Client: The target is a Tsi6 domain-containing protein from Bacteroidota.

Target sequence: MNYKEVNTKKEYNNLLNELSIESKILAVKYPEISIYKSIYNQIGDIQSMIHNNIKLSENDIYKKYSIGAIAVKNFDCEKDIFGRKLQDLFGALFEYWNMPES

Starting binder: MKEKSLEILKSIYEILEELLKSADEENARYIRRYLRQLEAYIKWYEKDPNFFFIDGGGGGDDEDIEEFFIFRFAIYLIRKFLEKIKESKKQ

The two are predicted to dock like this:
């Protein structure tokens, strides 16, 4: 897979925007599958947390966001780019505040 | 997920985390980013074992497919870590 992990705050926020659009499309297309709406809502929560300069502890990140668990439970990590993006989004959140701006 | 499968995942996680302590900082950083997904899965499973399952591209028994994805991810991490060790030894 040719996916490149995010390494800057700008790249992280771009990834947030991409996944917000993609998860919304999926939530509309498959309203019976609640995980897509959950992903969409959690992405919005992350965007709000970043905008408000809220720095969660690692334990609070694990408690608040299930995106990482959703990704490894429901998507093939080697074949599904949407799933890989979710993995990167969750894992990189732990590093976000220490990332360069661009 | 069966209780024994969860115990195996926890053991794999602990082994990988210990091995990461011996890796150089750059390689460890990227592998740790993905290892956090496995940790998140374990924590969420212990809290709510009835996590909703999506079959992301095919049909099948949901419970069996769920176990395949998480174990495939764990194996992927092991392979990725081993690749990084081999690259380091060639240097």
């Amino acid at each position: 897979m040719n996916y490149k992990e995010v390494n800057t705050k700008k790249e992280y926020n771009n990834l947030l925007n991409e996944l917000s659009i993609e998860s919304k499309i999926l939530a509309v297309k498959y309203p019976e599958i609640s995980i897509y709406k959950s992903i969409y809502n959690q992405i919005g929560d992350i965007q709000s947390m970043i905008h408000n300069n809220i720095k969660l502890s690692e334990n609070d990140i694990y408690k608040k966001y299930s995106i990482g668990a959703i990704a490894v439970k429901n998507f093939d990590c080697e074949k599904d780019i949407f799933g890989r993006k979710l993995q990167d989004l969750f894992g990189a959140l732990f590093e976000y505040w220490n990332m360069p701006e661009s | 997920m069966k209780e024994k499968s969860l115990e195996i995942l926890k053991s794999i996680y602990e082994i990988l985390e210990e091995l990461l302590k011996s890796a150089d900082e750059e390689n460890a950083r990227y592998i740790r980013r993905y290892l956090r997904q496995l940790e998140a899965y374990i924590k969420w499973y212990e809290k709510d074992p009835n996590f909703f399952f999506i079959d992301g591209g095919g049909g099948g028994d949901d419970e069996d497919i769920e176990e395949f994805f998480i174990f495939r991810f764990a194996i992927y991490l092991i392979r990725k870590f081993l690749e990084k060790i081999k690259e380091s030894k060639k240097q």

Consultant: None of these binders has been made or tested; all structures and binding effects are predictions.

Client: Does the first candidate, with binder mutations F52R and E66Y, improve recognition of the target?

Consultant: No, predicted recognition worsens sharply. In the binder's loop, F52 makes a backbone hydrogen bond to target K73, whereas R52 has no stable contact. In helix 3, Y66 touches target K73 and N74 but cannot replace E66's salt bridge to K73. Both mutations make the binder more positive near a lysine, which may hurt, though their effects cannot be separated.

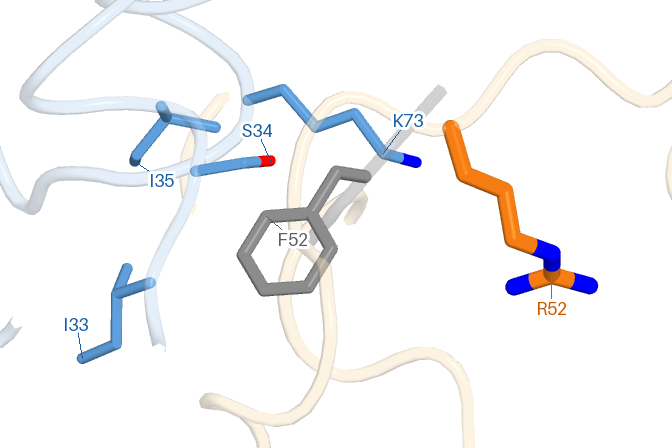
F52R beside target I33, S34, I35 and K73, with the old side chain gray, the new one orange and target residues blue. Only one of the repeated predictions is pictured each time, with dashes for its possible hydrogen bonds; a bond that most other predictions lack is treated as absent in the text.

Client: Is A40L a gain or a loss for binding, in your view?

Consultant: Seemingly a large loss. A40, in helix 2, nestles against target Y62 and F90, and with leucine the prediction finds no reliable binding arrangement. There may be too little room beside those rings.

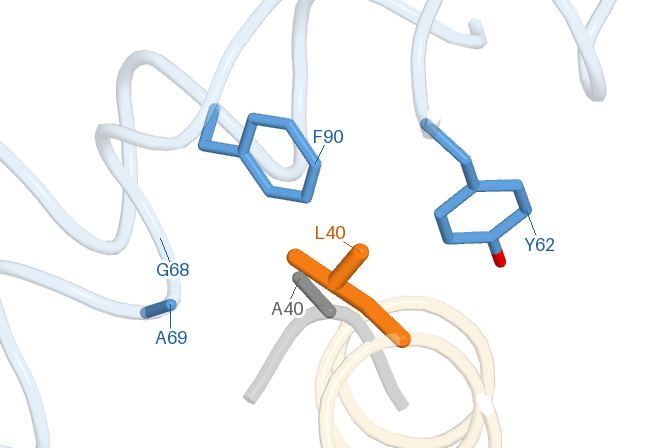
A40L with target Y62, G68, A69 and F90.

Client: Can the A40Y variant out-bind the running best?

Consultant: No, it is predicted to fall far short. Tyrosine keeps alanine's partners and adds target A69, but binder Y34 loses target R84 and Q87. Both larger residues fare badly, suggesting that helix 2 needs a small side chain here to seat properly.

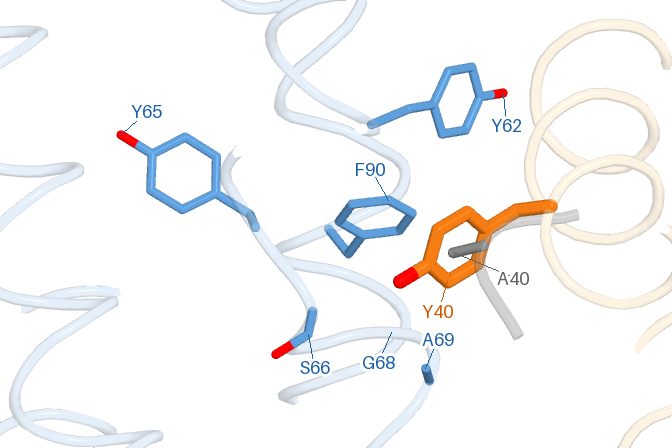
A40Y with target Y62, Y65, S66, G68, A69 and F90.

Client: Should R33Y go into the affinity-maturation round?

Consultant: No; it seems to undermine binding severely. From helix 2, R33 forms salt bridges with target D88 and E95, hydrogen-bonds to the V6 backbone and lies against G91 and A92. The tyrosine variant has no dependable placement, probably because a neutral ring cannot serve that acidic pair.

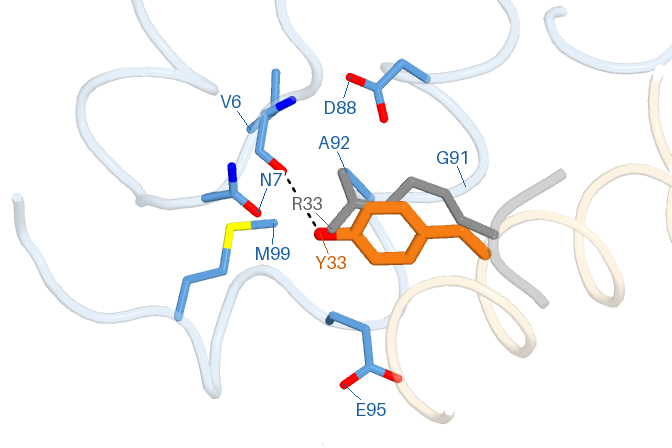
R33Y with target V6, N7, D88, G91, A92, E95 and M99.

Client: Might the I54W variant be expected to bind more poorly?

Consultant: No; binding should be similar. I54, in the loop, has no lasting target contact. Tryptophan reaches target I35, but that hydrophobic touch brings no evident benefit, so the starting design remains the running best.

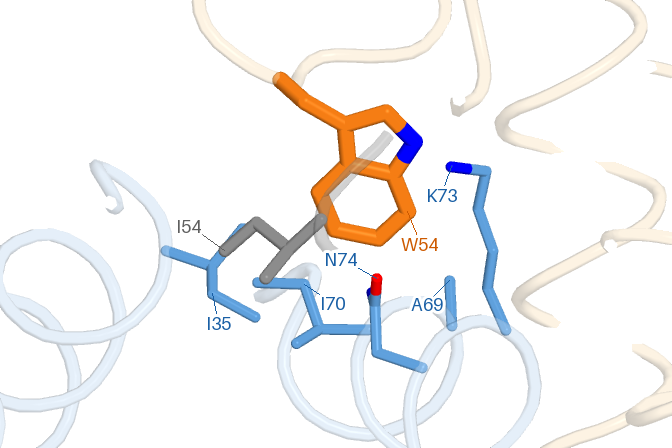
I54W, with the old binder laid onto the new pose, near target I35, A69, I70, K73 and N74.

Client: Do Y30L and R36K together improve recognition?

Consultant: Yes, predicted recognition improves, and this candidate becomes the running best. Both sit in helix 2. L30 keeps tyrosine's contact with target E5 but gives up N7, which binder R33 now hydrogen-bonds. K36 retains arginine's salt bridge to target E58 and contact with F94, trading a hydrogen bond to Y62 for contact with F90. Lysine suits an acid beside aromatic rings, but neither mutation can take the credit alone.

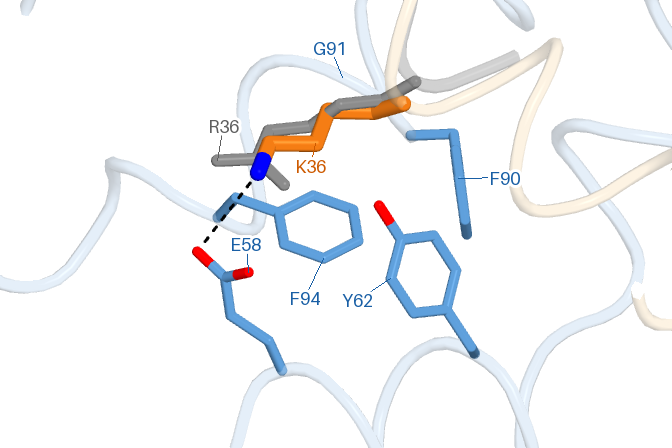
R36K with target E58, Y62, F90, G91 and F94.

Client: Would you call Y76N a gain or a loss?

Consultant: A large predicted loss. Asparagine touches target E78 from helix 3, as tyrosine does, while binder R79's salt bridge to E78 gives way to one from K80. Losing the ring's broad surface may matter, but the contacts do not explain so steep a drop.

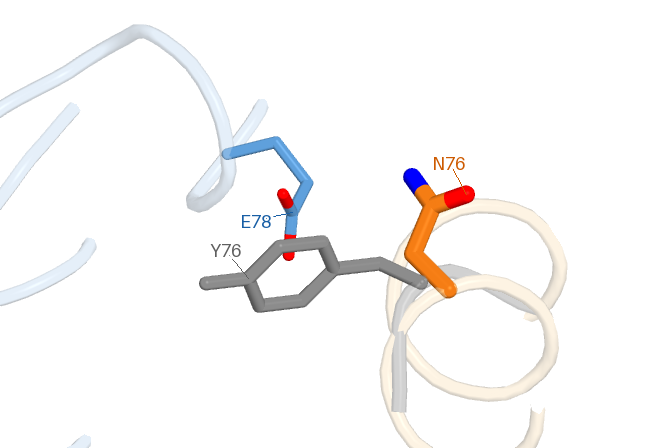
Y76N with target E78.

Client: Can F51L with Y76F out-bind the running best?

Consultant: No, the pair falls short in the prediction. Loop residue F51 rests against target S66, and leucine loses that hold. F76 keeps target E78 and adds R84, while the binder shifts and R33 loses its hydrogen bond to target N7. Either the missing loop ring or the missing hydroxyl could be responsible.

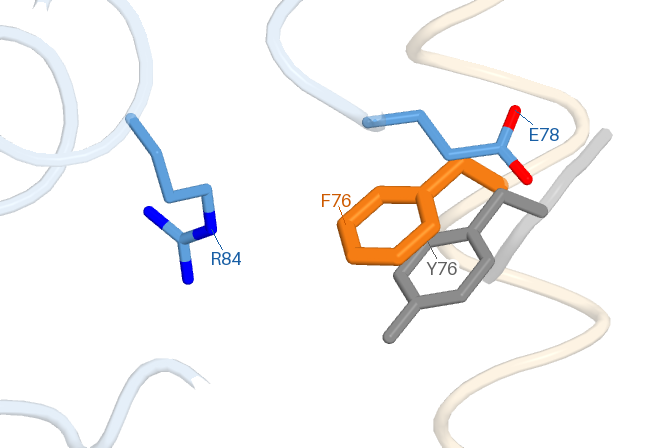
Y76F with target E78 and R84.

Client: Does I70T belong in the maturation round?

Consultant: No; it is predicted to weaken binding greatly. Binder I70, in helix 3, makes hydrophobic contact with target V72, and the threonine variant cannot be placed with confidence. A smaller, polar side chain probably covers that valine poorly, and might also loosen the binder's fold.

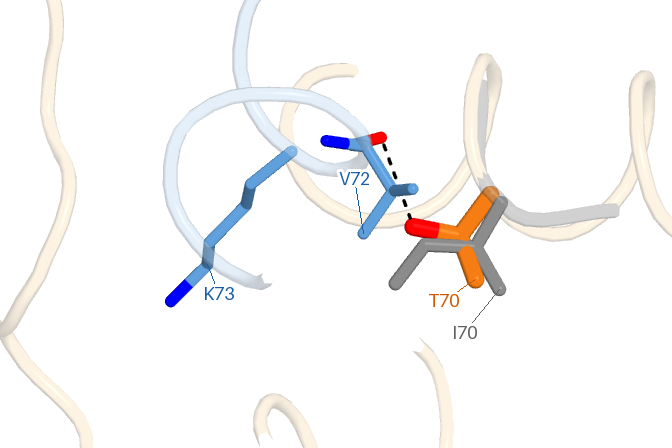
I70T with target V72 and K73.

Client: Might K36E be expected to bind more poorly?

Consultant: Yes, much poorer binding is expected. K36 pairs with target E58 and lies along F90 and F94; with glutamate, no convincing complex emerges. The likely cause is that attraction to E58 turns into repulsion.

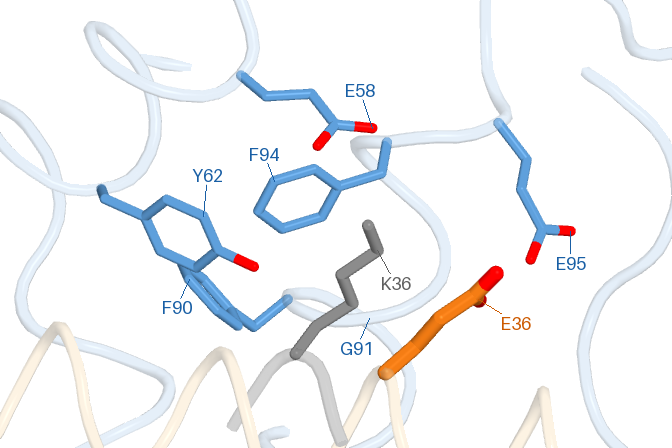
K36E, laid onto the earlier design's pose, with target E58, Y62, F90, G91, F94 and E95.

Client: Does Q37V confer better recognition?

Consultant: Yes, modelled recognition improves, so V37 joins L30 and K36 in the running best. In helix 2, Q37 touches target G68, V72, Q87 and F90 and hydrogen-bonds to the Q87 backbone. Valine keeps only the G68 and Q87 contacts, but binder R29 regains a salt bridge to target E95, and Y34 a hydrogen bond to E5. A compact, nonpolar residue may let the helix settle better, despite touching less.

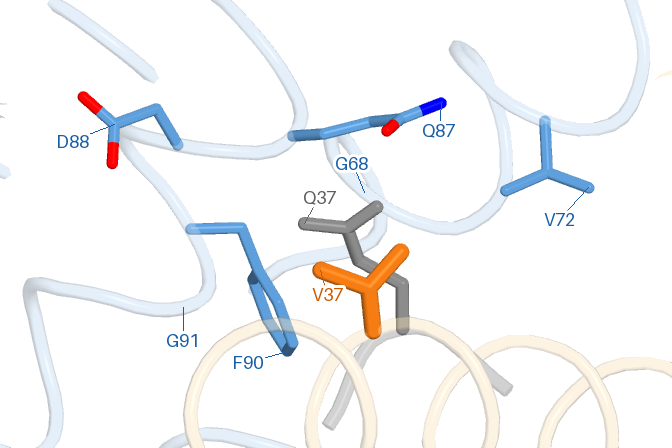
Q37V with target G68, V72, Q87, D88, F90 and G91.

Client: How do you read Y41W, gain or loss?

Consultant: Seemingly a loss for binding. Tryptophan meets the same target residues from helix 2 as tyrosine: A69, V72 and K73. However, binder F51 loses its backbone hydrogen bond to K73, and F52 loses target S66. The larger ring may crowd the loop.

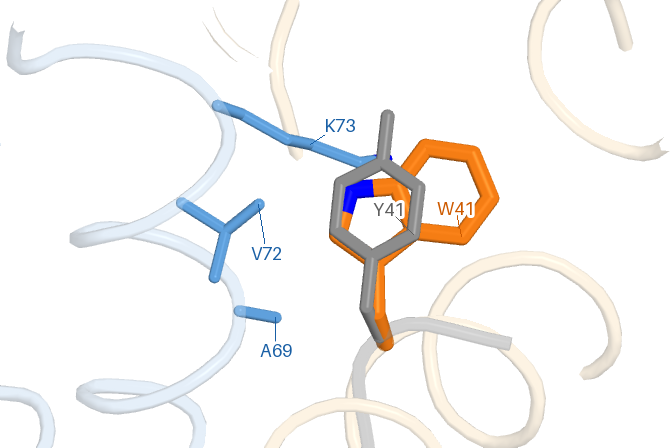
Y41W with target A69, V72 and K73.

Client: Could D55N out-bind the running best?

Consultant: No, the prediction is a tie. In the loop, D55 only grazes target E32 and S34, and asparagine finds no regular partner. The charge seems to matter little in this pose, and D55 stays.

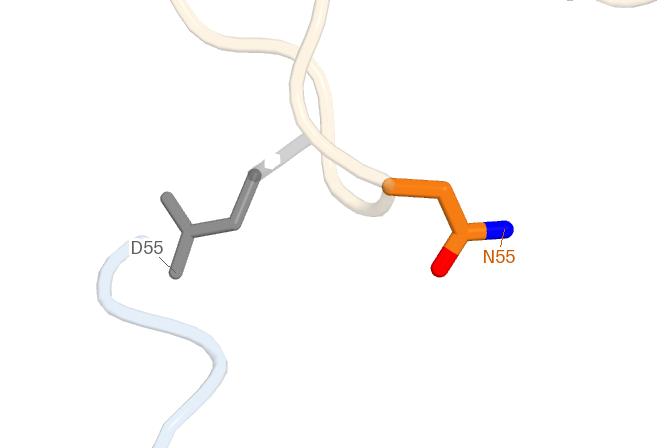
D55N, with the old binder laid onto the new pose and no target residue close enough to draw.

Client: Should R79Q go forward for maturation?

Consultant: It is optional; predicted binding is about the same, and R79 stays. In helix 3, arginine forms a salt bridge with target E78, which glutamine merely brushes. That bridge apparently contributes little.

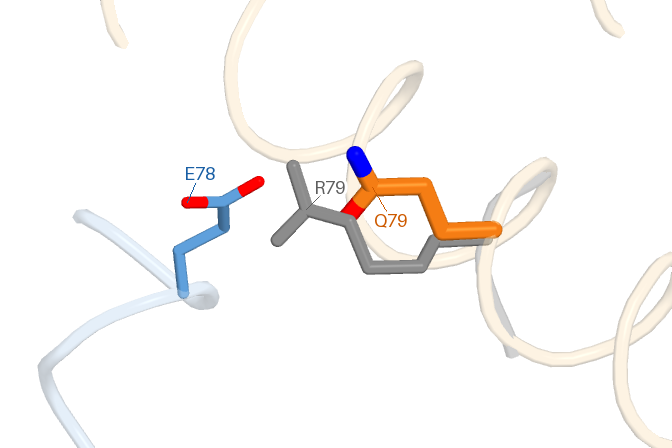
R79Q with target E78.

Client: Would you expect F73V to bind more poorly?

Consultant: Yes, poorer binding is expected. F73 reaches from helix 3 to target V72, C77 and Q87, and valine holds none of them. Binder R29 and Y34 also lose their links to target E95 and E5. Hydrophobicity alone seems insufficient without the ring's reach.

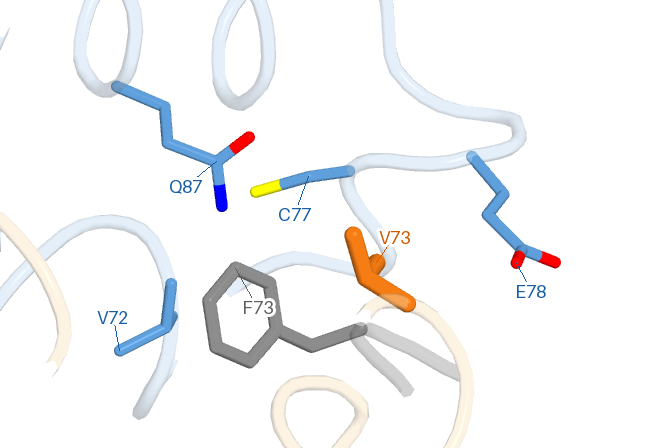
F73V with target V72, C77, E78 and Q87.

Client: Does R79P improve recognition?

Consultant: No; predicted recognition is essentially unaffected, and the running best stands. Proline drops the salt bridge to target E78, while binder R72 picks one up, perhaps compensating. Proline usually disturbs helices, so this position looks unusually tolerant.

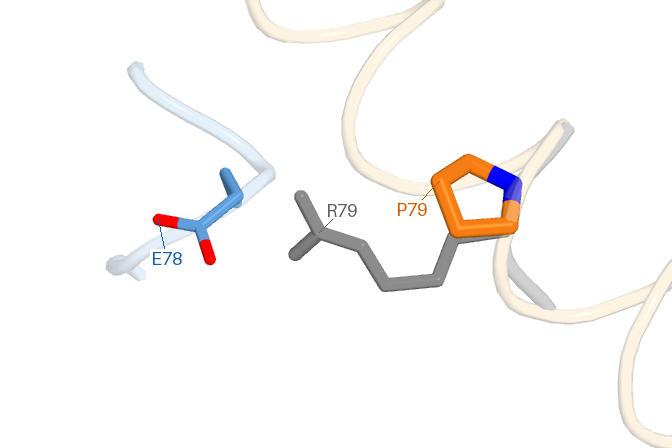
R79P with target E78.

Client: Is Y41M a gain or a loss?

Consultant: A predicted gain, and it becomes the running best. Methionine keeps tyrosine's contacts with target A69, V72 and K73, but the binder shifts. W44 gives up target Y62 and S66, while in the loop F51 meets Y62, F53 meets S66, and I54 forms a backbone-to-backbone hydrogen bond with target K63. Given tryptophan's result, a slimmer, flexible side chain may cover this patch while leaving the loop room to engage.

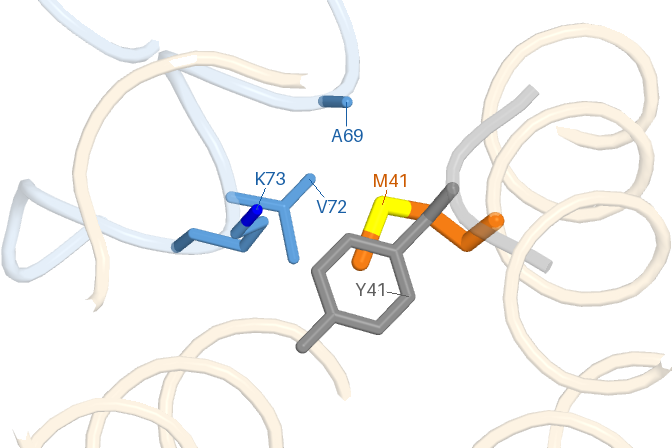
Y41M with target A69, V72 and K73.

Client: Can I65V with R79K out-bind the running best?

Consultant: No, they tie in the prediction, and neither is kept. Both are in helix 3. Neither isoleucine nor valine at 65 holds on to the target, and K79 preserves the salt bridge to target E78. Binder I54 loses target K63 and K64, at no apparent cost.

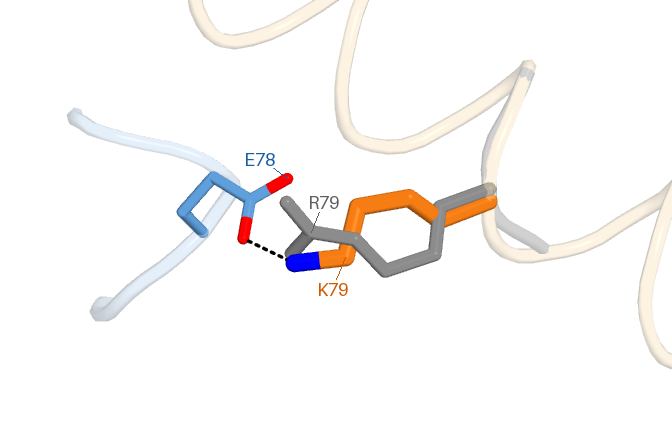
R79K with target E78.

Client: Should K36R enter the maturation round?

Consultant: It is optional; binding seems unaffected, so K36 stays. Arginine makes the same salt bridge to target E58 and contact with F94, although some loop contacts lapse. Either positive residue appears to serve. This hints that Y30L mattered in the earlier pair, but the surrounding design has since changed.

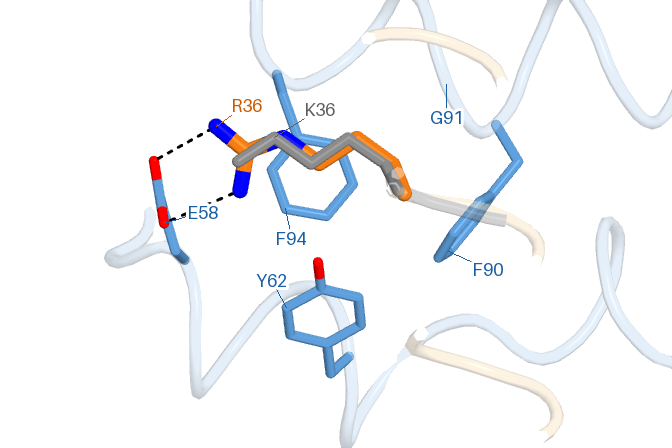
K36R with target E58, Y62, F90, G91 and F94.

Client: Which design is best overall?

Consultant: The one carrying Y30L, R36K, Q37V and Y41M, all in helix 2. It is predicted to bind far better than the start, with a confidently modelled interface.

Final binder: MKEKSLEILKSIYEILEELLKSADEENARLIRRYLKVLEAMIKWYEKDPNFFFIDGGGGGDDEDIEEFFIFRFAIYLIRKFLEKIKESKKQ

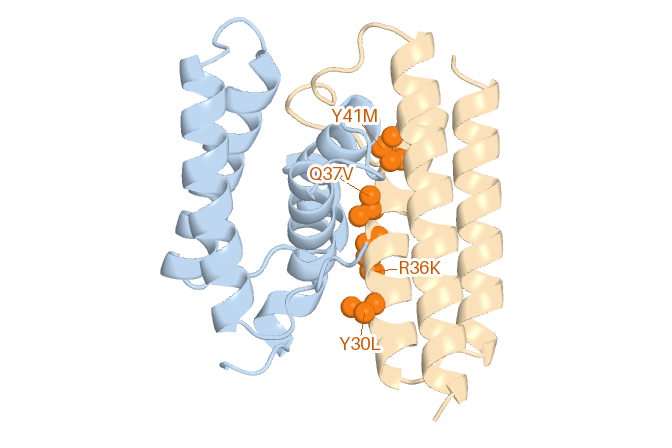
The whole final complex, with the target pale blue, the binder pale orange and side chains that differ from the start as orange spheres.

Client: What does this target want from a binder?

Consultant: On helix 2, the predictions favor positive charges facing the target's acids: arginine at 33 for D88 and E95, and lysine or arginine at 36 for E58. Nearby they favor modest, nonpolar side chains: alanine at 40 against target Y62 and F90, valine at 37 against G68 and Q87, and methionine at 41 over A69, V72 and K73. Leucine at 30 accompanies a gain but is never tried alone.

On helix 3, they favor isoleucine at 70 and phenylalanine at 73 around target V72, and tyrosine at 76 near E78. Binder F51, F52 and E66 are worth keeping, though that evidence comes only from paired mutations. Position 79 is permissive, and the changes tried at 54, 55 and 65 make little difference.

The predictions argue against bulk at 40, tryptophan at 41, an acid at 36, losing the arginine at 33, and shrinking the side chains at 70, 73 or 76.